The target is an RES domain-containing protein from Rhodocyclales.

Target sequence: MAILWRLAQDWIDLDTGALLCAAEDFSCAGNGAAMIGGRWNSVGVAVIYLADSLALAQLEKRVHAPHRAPLGMVAVEVTLPSTLLSAATAVDVPEHWNVDNVDWSVGRTPTQAIGDAWLAAGASLLLRVPSVVVPVGWNYVLNPAHPDARKLRTRRIDYRPDPRLW

Starting minibinder: MKEAVSRLESTKDKKQKSAFLQFILNSILFGSFDFSDDGDSILRRILKVIKEFRNEGKNSEIIDEYLDLLEEMFPDFDFNFDDDV

Predicted complex (target, then binder):
């Protein structure tokens, strides 16, 4: 068995206070990436971003949330068969793949084209991508619609980042 | 961000609109987005949507937390503006 990590927030119905999607519920957790896009996905496509360690997930969050820690952040432990991790599609990164301050909701970039093609092919549960933040270790993009998604186990972990990280 | 806000404004389903608003607010408050060219216009459009939820919502505490953070981040912006602009 292999372990991947995500730092995320619950989605709350602002009208009623009801829970719309728990952070560990991967049937709905990819909706945020679908709404404004990400480095590896276009708008309209649900994916889930994972790191190969909690420390890497923390560093990714710190870089992408530079002003303060997000409200209500939780750690999600993702357990999966090691064969699914080793079957991840590897990426040949294009030039300038690691640009910062991109509004992913506006335009298709080369990295978004790669992620979109991987999703359209449906060949693997995971896309393995390099980290912009830390070149050692890997991030993963997960397709929650892939049949193998049912083989995942998710667990919410009580994790409160040290405030000195911000 | 202009396109994300336009999609937020056109979203009819309240549950999808709620999730969309939260994602946009998290991106503004905790992310690296720069909207220096249209910042006041974008923020005004977002605040109109927040006011819709606040006027009819039962969970005003999380909305109030988001508003407190927005006021801290944008201290010169008028958060009590009239909708008839």

All structures and binding outcomes here are computer predictions, not measurements.

## Mutant 1: polar residues on helix 2

The binder takes three mutations: serine 18 to valine, glutamine 22 to valine and asparagine 26 to histidine. Ser18 hydrogen-bonds to the target backbone at Ile12 and Leu14, Gln22 at Ile12, and Asn26 bonds to target Gln9.

Compared with the starting design, our first reference, the modelled interface deteriorates sharply. No reliable binding arrangement emerges. Valine's side chain cannot hydrogen-bond, so the target loop probably loses its polar partners.

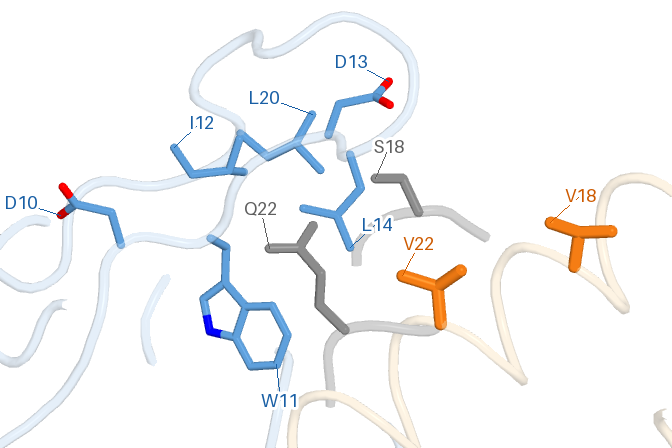
Serine 18 to valine and glutamine 22 to valine beside target Trp11, Ile12 and Leu14, with old side chains gray, new ones orange and target residues blue. In every panel, a dashed line is a polar contact in that particular model; some don't hold up in repeat predictions, and the text doesn't count them.

## Mutant 2: helices 2 and 4

Next come phenylalanine 23 to valine, glycine 31 to alanine, leucine 69 to phenylalanine and methionine 73 to glutamate. On the target, Phe23 touches Trp11, Gly32 and Ile36, Gly31 grazes residues 64–66, Leu69 meets Arg68 and Leu71, and Met73 rests against His67.

The set is predicted to be beneficial and becomes the reference. Val23 adds target Met35 to its neighbors, Phe69 reaches Pro70, and Glu73 hydrogen-bonds to His67. Better packing and the new bond may both contribute.

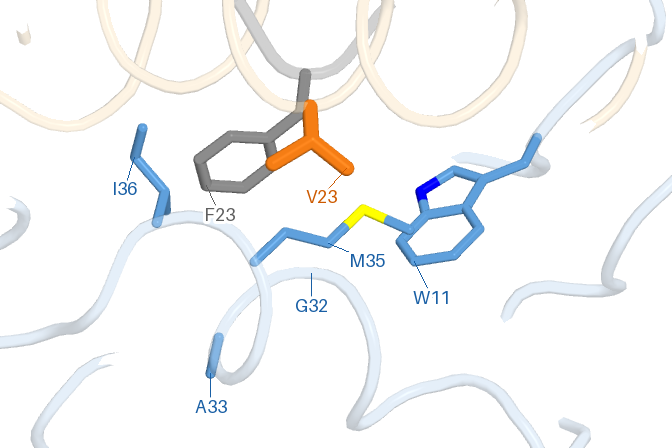
Phenylalanine 23 to valine among target Trp11, Gly32, Met35 and Ile36.

## Mutant 3: a loop and helix 3

This mutant combines serine 32 to threonine, aspartate 34 to isoleucine and phenylalanine 53 to glycine. Their target partners are His64, through a hydrogen bond, for Ser32; Asn101 for Asp34; and Leu14 and Asp15 for Phe53.

It ranks lower. Thr32 touches target His64 without the bond, Ile34 stays against Asn101, and Gly53 loses Leu14. Stripping the ring from that leucine is a plausible cost.

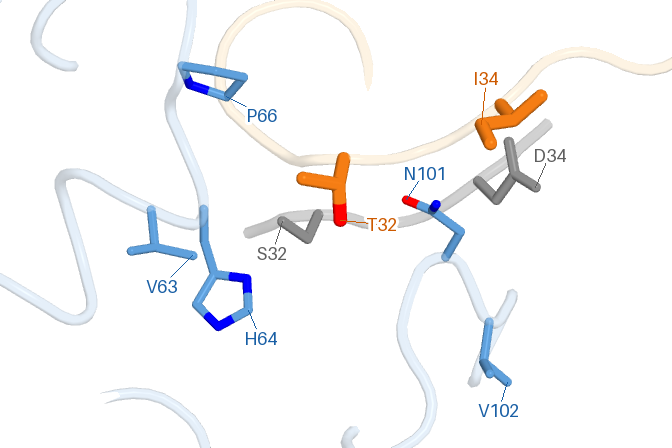
Serine 32 to threonine and aspartate 34 to isoleucine near target His64, Pro66 and Asn101.

## Mutant 4: rearranging charges

Here the mutations are lysine 14 to glycine, serine 18 to arginine, phenylalanine 53 to glutamate and glutamate 65 to lysine. Binder Lys14 only brushes target Asp15, Ser18 and Phe53 both contact target Leu14, and Glu65 lies against target Leu71.

These are expected to hurt badly, and the binder finds no convincing placement. Arginine may be too large for the serine's spot, while Glu53 would bring negative charge toward target Asp15.

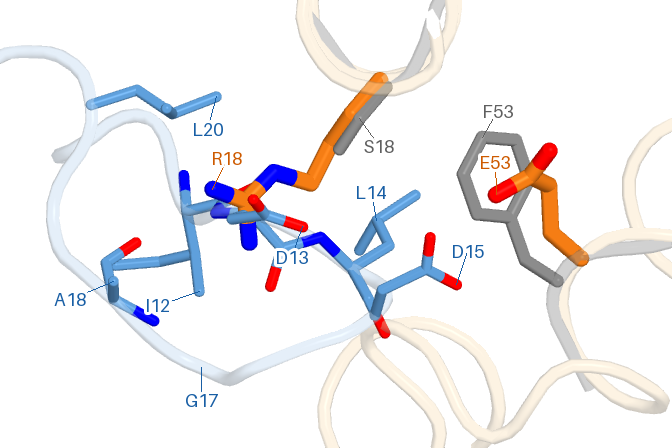
Serine 18 to arginine and phenylalanine 53 to glutamate, overlaid on the reference pose near target Leu14 and Asp15.

## Mutant 5: moving aromatic rings

Now we try lysine 14 to histidine, leucine 21 to tyrosine, phenylalanine 30 to lysine and glutamate 65 to phenylalanine. On the target, Lys14 skims Asp15, Leu21 touches Leu14, Phe30 sits against Ala65 and Pro70, and Glu65 meets Leu71.

The modelled interaction gets much weaker, leaving the binder's position uncertain. Lysine likely suits Phe30's nonpolar surroundings poorly, and Tyr21 may crowd target Leu14.

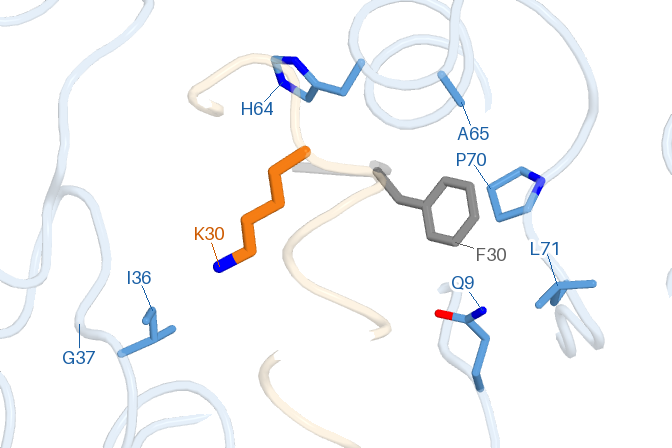
Phenylalanine 30 to lysine, overlaid on the reference pose near target Ala65, Pro70 and Leu71.

## Mutant 6: positions 34, 63 and 72

The mutations are aspartate 34 to serine, isoleucine 63 to proline and glutamate 72 to lysine. Asp34 touches target Asn101, Ile63 scarcely reaches target Leu14, and Glu72 forms a salt bridge with target Arg68.

This mutant ranks far lower, with no dependable complex. Proline could disrupt helix 4, and Lys72 would face the arginine with a repelling charge.

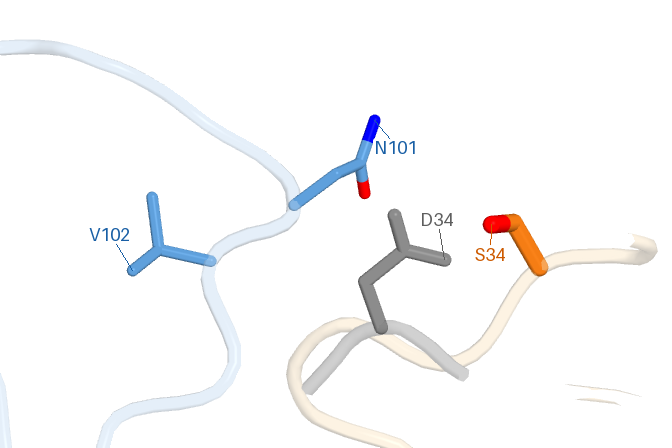
Aspartate 34 to serine, overlaid on the reference pose beside target Asn101 and Val102.

## Mutant 7: hydrophobic swaps

Three nonpolar residues change: leucine 21 to phenylalanine, phenylalanine 33 to leucine and isoleucine 62 to valine. On the target, Leu21 contacts Leu14, Phe33 contacts Ile36 and Trp104, and Ile62 contacts Ile12.

The combination is predicted to be strongly deleterious, and no clear binding mode survives. Shape apparently matters as well as hydrophobicity. Both mutants with a ring at 21 fare badly, though each carries other mutations.

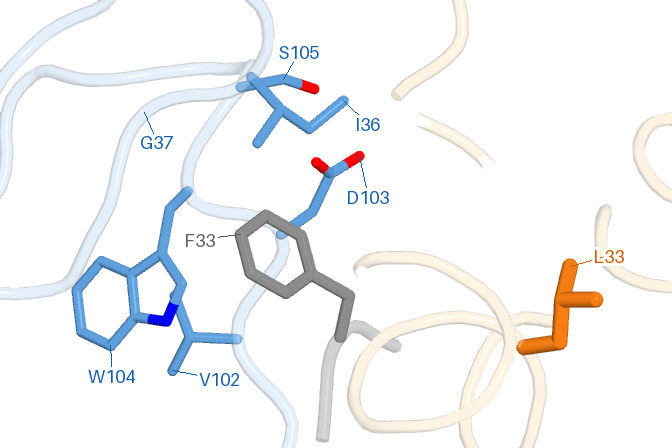
Phenylalanine 33 to leucine, overlaid on the reference pose near target Ile36 and Trp104.

## Mutant 8: three reversions

Valine 23 to phenylalanine, alanine 31 to glycine and phenylalanine 69 to leucine restore starting residues while keeping Glu73. Val23 sits among target Trp11, Gly32, Met35 and Ile36, Ala31 grazes His64, and Phe69 covers Arg68, Pro70 and Leu71.

The modelled interface deteriorates. Phe23 has the same neighbors as valine, but Leu69 retains only target Leu71. Glu73 alone therefore seems insufficient to explain mutant 2's gain, and the ring at 69 is one candidate for the difference.

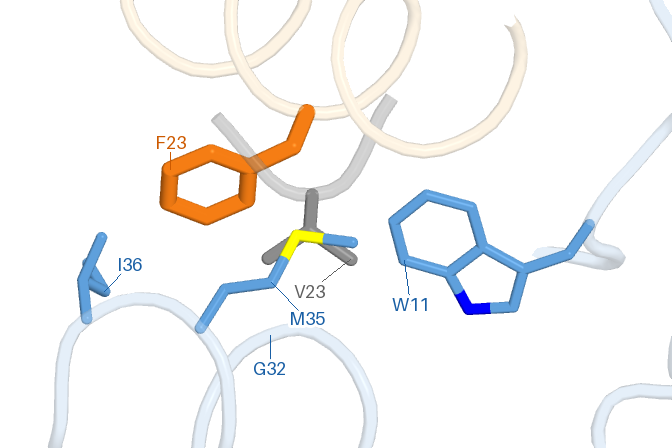
Valine 23 to phenylalanine among target Trp11, Gly32, Met35 and Ile36.

## Mutant 9: four charged positions

This set is aspartate 34 to arginine, lysine 58 to tyrosine, glutamate 65 to isoleucine and glutamate 72 to phenylalanine. Asp34 and Glu65 touch target Asn101 and Leu71, respectively. Lys58 shares a backbone hydrogen bond with target Asp15, and Glu72 pairs with Arg68.

The mutations are expected to hurt. Tyr58 packs against target Leu14 and Asp15, and Phe72 against Arg68, but the backbone bond and salt bridge disappear. So do the bonds from binder Ser18 to target Ile12 and from Asn26 to Gln9. The new packing probably cannot compensate.

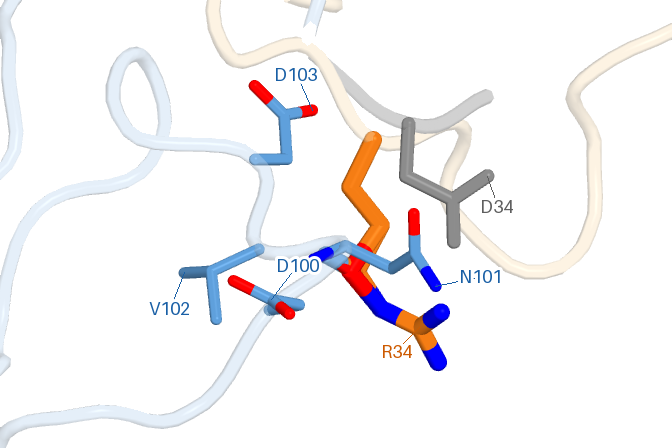
Aspartate 34 to arginine beside target Asp100, Asn101 and Asp103.

## Mutant 10: along the target's Ile12

Next are serine 18 to phenylalanine, glutamine 22 to glutamate and isoleucine 62 to glycine. Ser18 and Gln22 both hydrogen-bond to the backbone of target Ile12, and Ile62 packs against that residue.

Predicted binding gets far weaker, without a trustworthy docked structure. Glutamate has glutamine's shape but normally cannot donate a hydrogen bond, which may matter here. Phe18 also lacks serine's hydroxyl, and Gly62 has no side chain to pack.

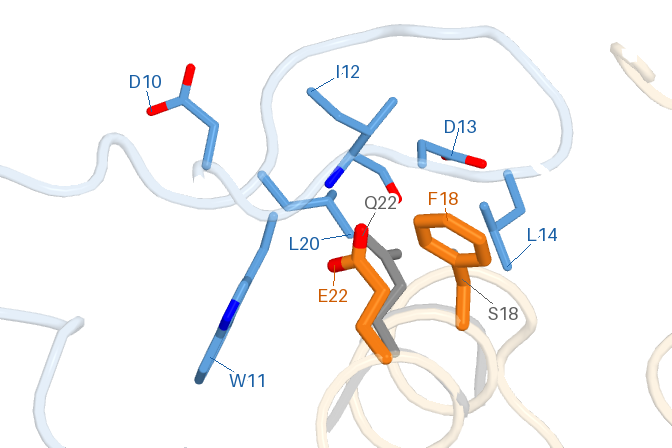
Glutamine 22 to glutamate and serine 18 to phenylalanine, overlaid on the reference pose along target Trp11, Ile12 and Leu14.

## Mutant 11: conservative substitutions

We now test phenylalanine 20 to leucine, glutamate 56 to asparagine and tyrosine 66 to phenylalanine. Phe20 touches target Met35, Glu56 sits near the like-charged target Asp15, and Tyr66 contacts target Leu71.

The result ranks lower. Leu20 keeps its partner, but Asn56 and Phe66 make no lasting target contact, and binder Phe33 loses target Ile36 and Trp104. Lost packing may outweigh any relief of charge repulsion.

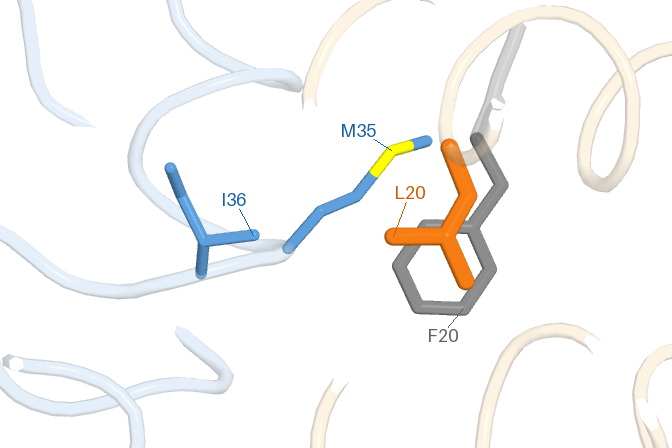
Phenylalanine 20 to leucine next to target Met35 and Ile36.

## Mutant 12: helix 2 and two loops

This mutant has alanine 19 to leucine, serine 32 to glycine and lysine 58 to alanine. Ala19 only just reaches target Trp11, Leu20 and Met35. Ser32 hydrogen-bonds to target His64, and Lys58 to the backbone of Asp15.

The modelled interface improves, making this the reference. Leu19 packs against target Trp11 and Met35, plausibly filling space that alanine left empty. Both old bonds go, but new ones link binder Asn59 to target Leu14 and binder Tyr66 to target Gln9.

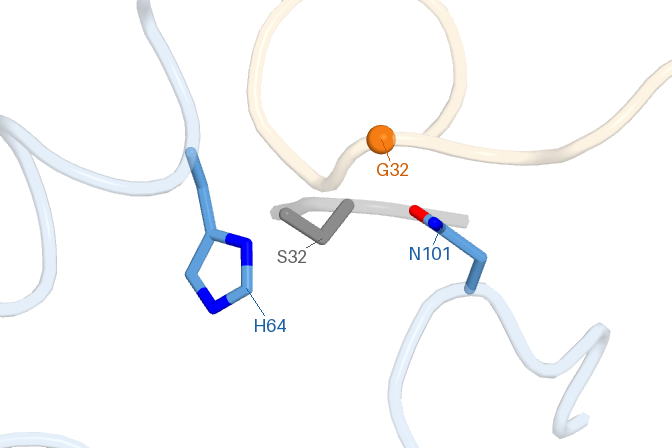
Serine 32 to glycine near target His64 and Asn101.

## Mutant 13: around the target's Met35

The mutations are alanine 4 to leucine, phenylalanine 20 to isoleucine and serine 27 to glutamate. Ala4 and Ser27 are only in glancing contact with target Ile36, while Phe20 rests on Met35.

Together they are expected to help, and the reference advances. Leu4 and Ile20 both contact target Met35, and Glu27 lies against Ile36. Binder Leu29 and Phe30 also gain backbone hydrogen bonds to target Arg68 and His67. Longer side chains at 4 and 27 may cover this hydrophobic patch better.

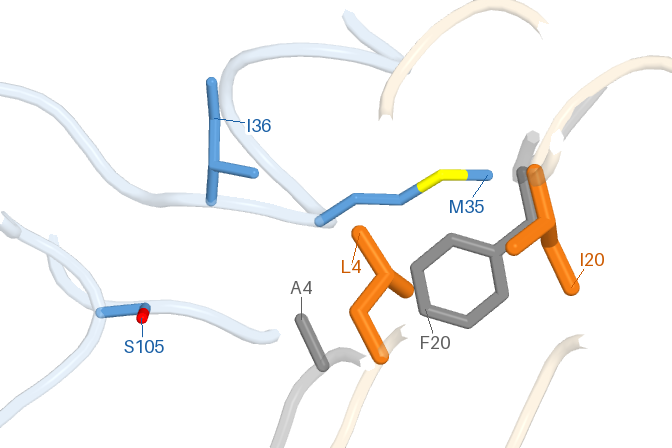
Alanine 4 to leucine and phenylalanine 20 to isoleucine around target Met35 and Ile36.

## Mutant 14: two alanines and a charge reversal

Here we have serine 10 to alanine, glutamate 56 to lysine and glutamate 65 to alanine. Ser10 has no persistent target partner, Glu56 is near target Asp15, and Glu65 touches target Leu71.

The prediction is deleterious. Lys56 forms no salt bridge, Ala65 hardly reaches the leucine, and binder Met1 loses target Ile36, Asp103 and Ser105. Thinner packing may contribute, though the mutated contacts do not explain Met1's losses.

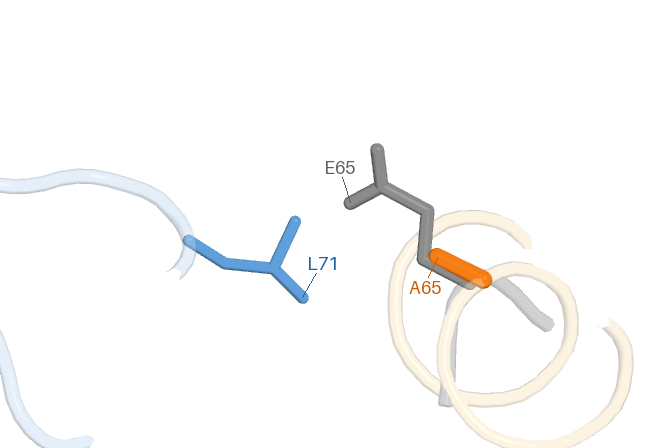
Glutamate 65 to alanine beside target Leu71.

## Mutant 15: positions 18, 26 and 32

This one pairs serine 18 to tryptophan with asparagine 26 to glutamine and glycine 32 to glutamate. Ser18 bonds to the backbone of target Leu14, Asn26 bonds to target Gln9, and Gly32 brushes target His67.

It ranks much lower, and the binder's placement is unresolved. Every replacement for Ser18 has been larger and accompanied a steep drop, suggesting a tight polar site, although none was tested alone.

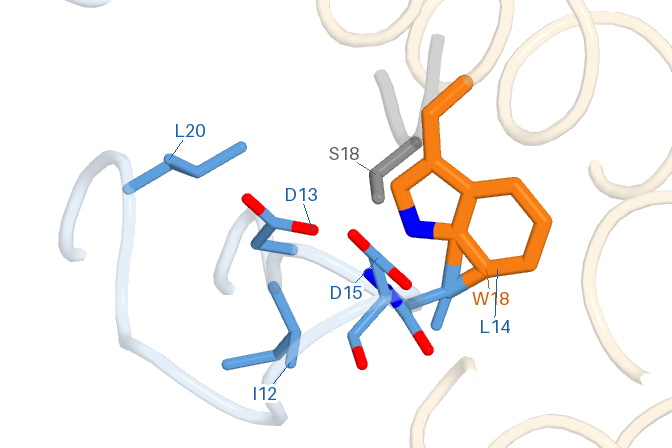
Serine 18 to tryptophan beside target Asp13, Leu14 and Asp15.

## Mutant 16: adding polar groups

The mutations are leucine 19 to asparagine, isoleucine 20 to serine and phenylalanine 69 to tyrosine. On the target, Leu19 contacts Trp11, Ile20 contacts Met35, and Phe69 contacts Arg68 and Leu71.

The modelled interaction gets far weaker. Tyr69 keeps both partners, but Asn19 and Ser20 retain only marginal contact. Lost hydrophobic packing on target Trp11 and Met35 is the likeliest cause.

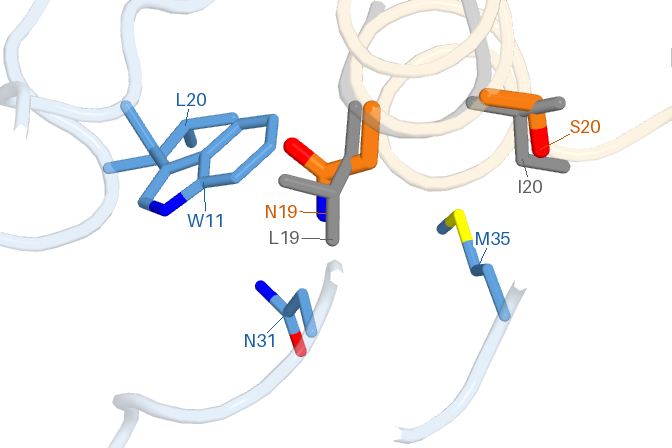
Leucine 19 to asparagine and isoleucine 20 to serine near target Trp11 and Met35.

## What the target wants

The best design is mutant 13, which also carries the mutations of mutants 2 and 12. It ranks far above the start, with a confidently predicted interface.

Final sequence: MKELVSRLESTKDKKQKSLILQVILNEILFAGFDFSDDGDSILRRILKVIKEFRNEGANSEIIDEYLDFLEEEFPDFDFNFDDDV

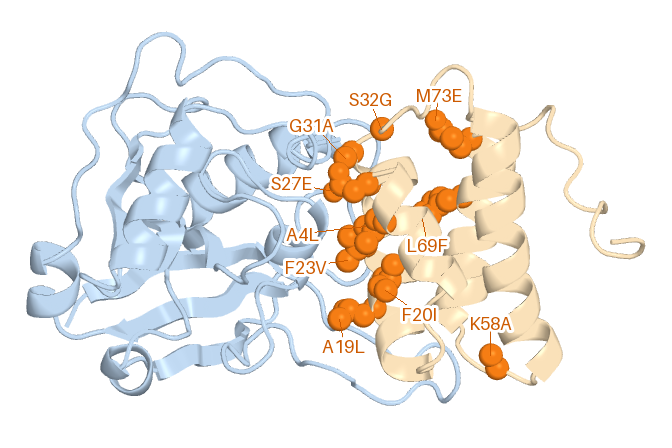
The final complex, with the target pale blue, the binder pale orange and side chains that differ from the start as orange spheres.

Because mutations came in groups, each position's role is an inference. The predictions favor a small polar serine at binder position 18 and a hydrogen-bond-donating glutamine at 22, both holding the target backbone around Ile12 and Leu14, with Asn26 bonded to target Gln9.

They also favor hydrophobic cover: binder Leu4, Leu19, Ile20 and Val23 over target Trp11 and Met35; Leu21 and Phe53 against target Leu14; and aromatic Phe30, Tyr66 and Phe69 around target Leu71. Acidic residues at binder 72 and 73 suit target Arg68 and His67.

By the same predictions, avoid bulk at binder 18, rings at 21, small polar residues at 19 and 20, proline within helix 4 and positive charge facing target Arg68.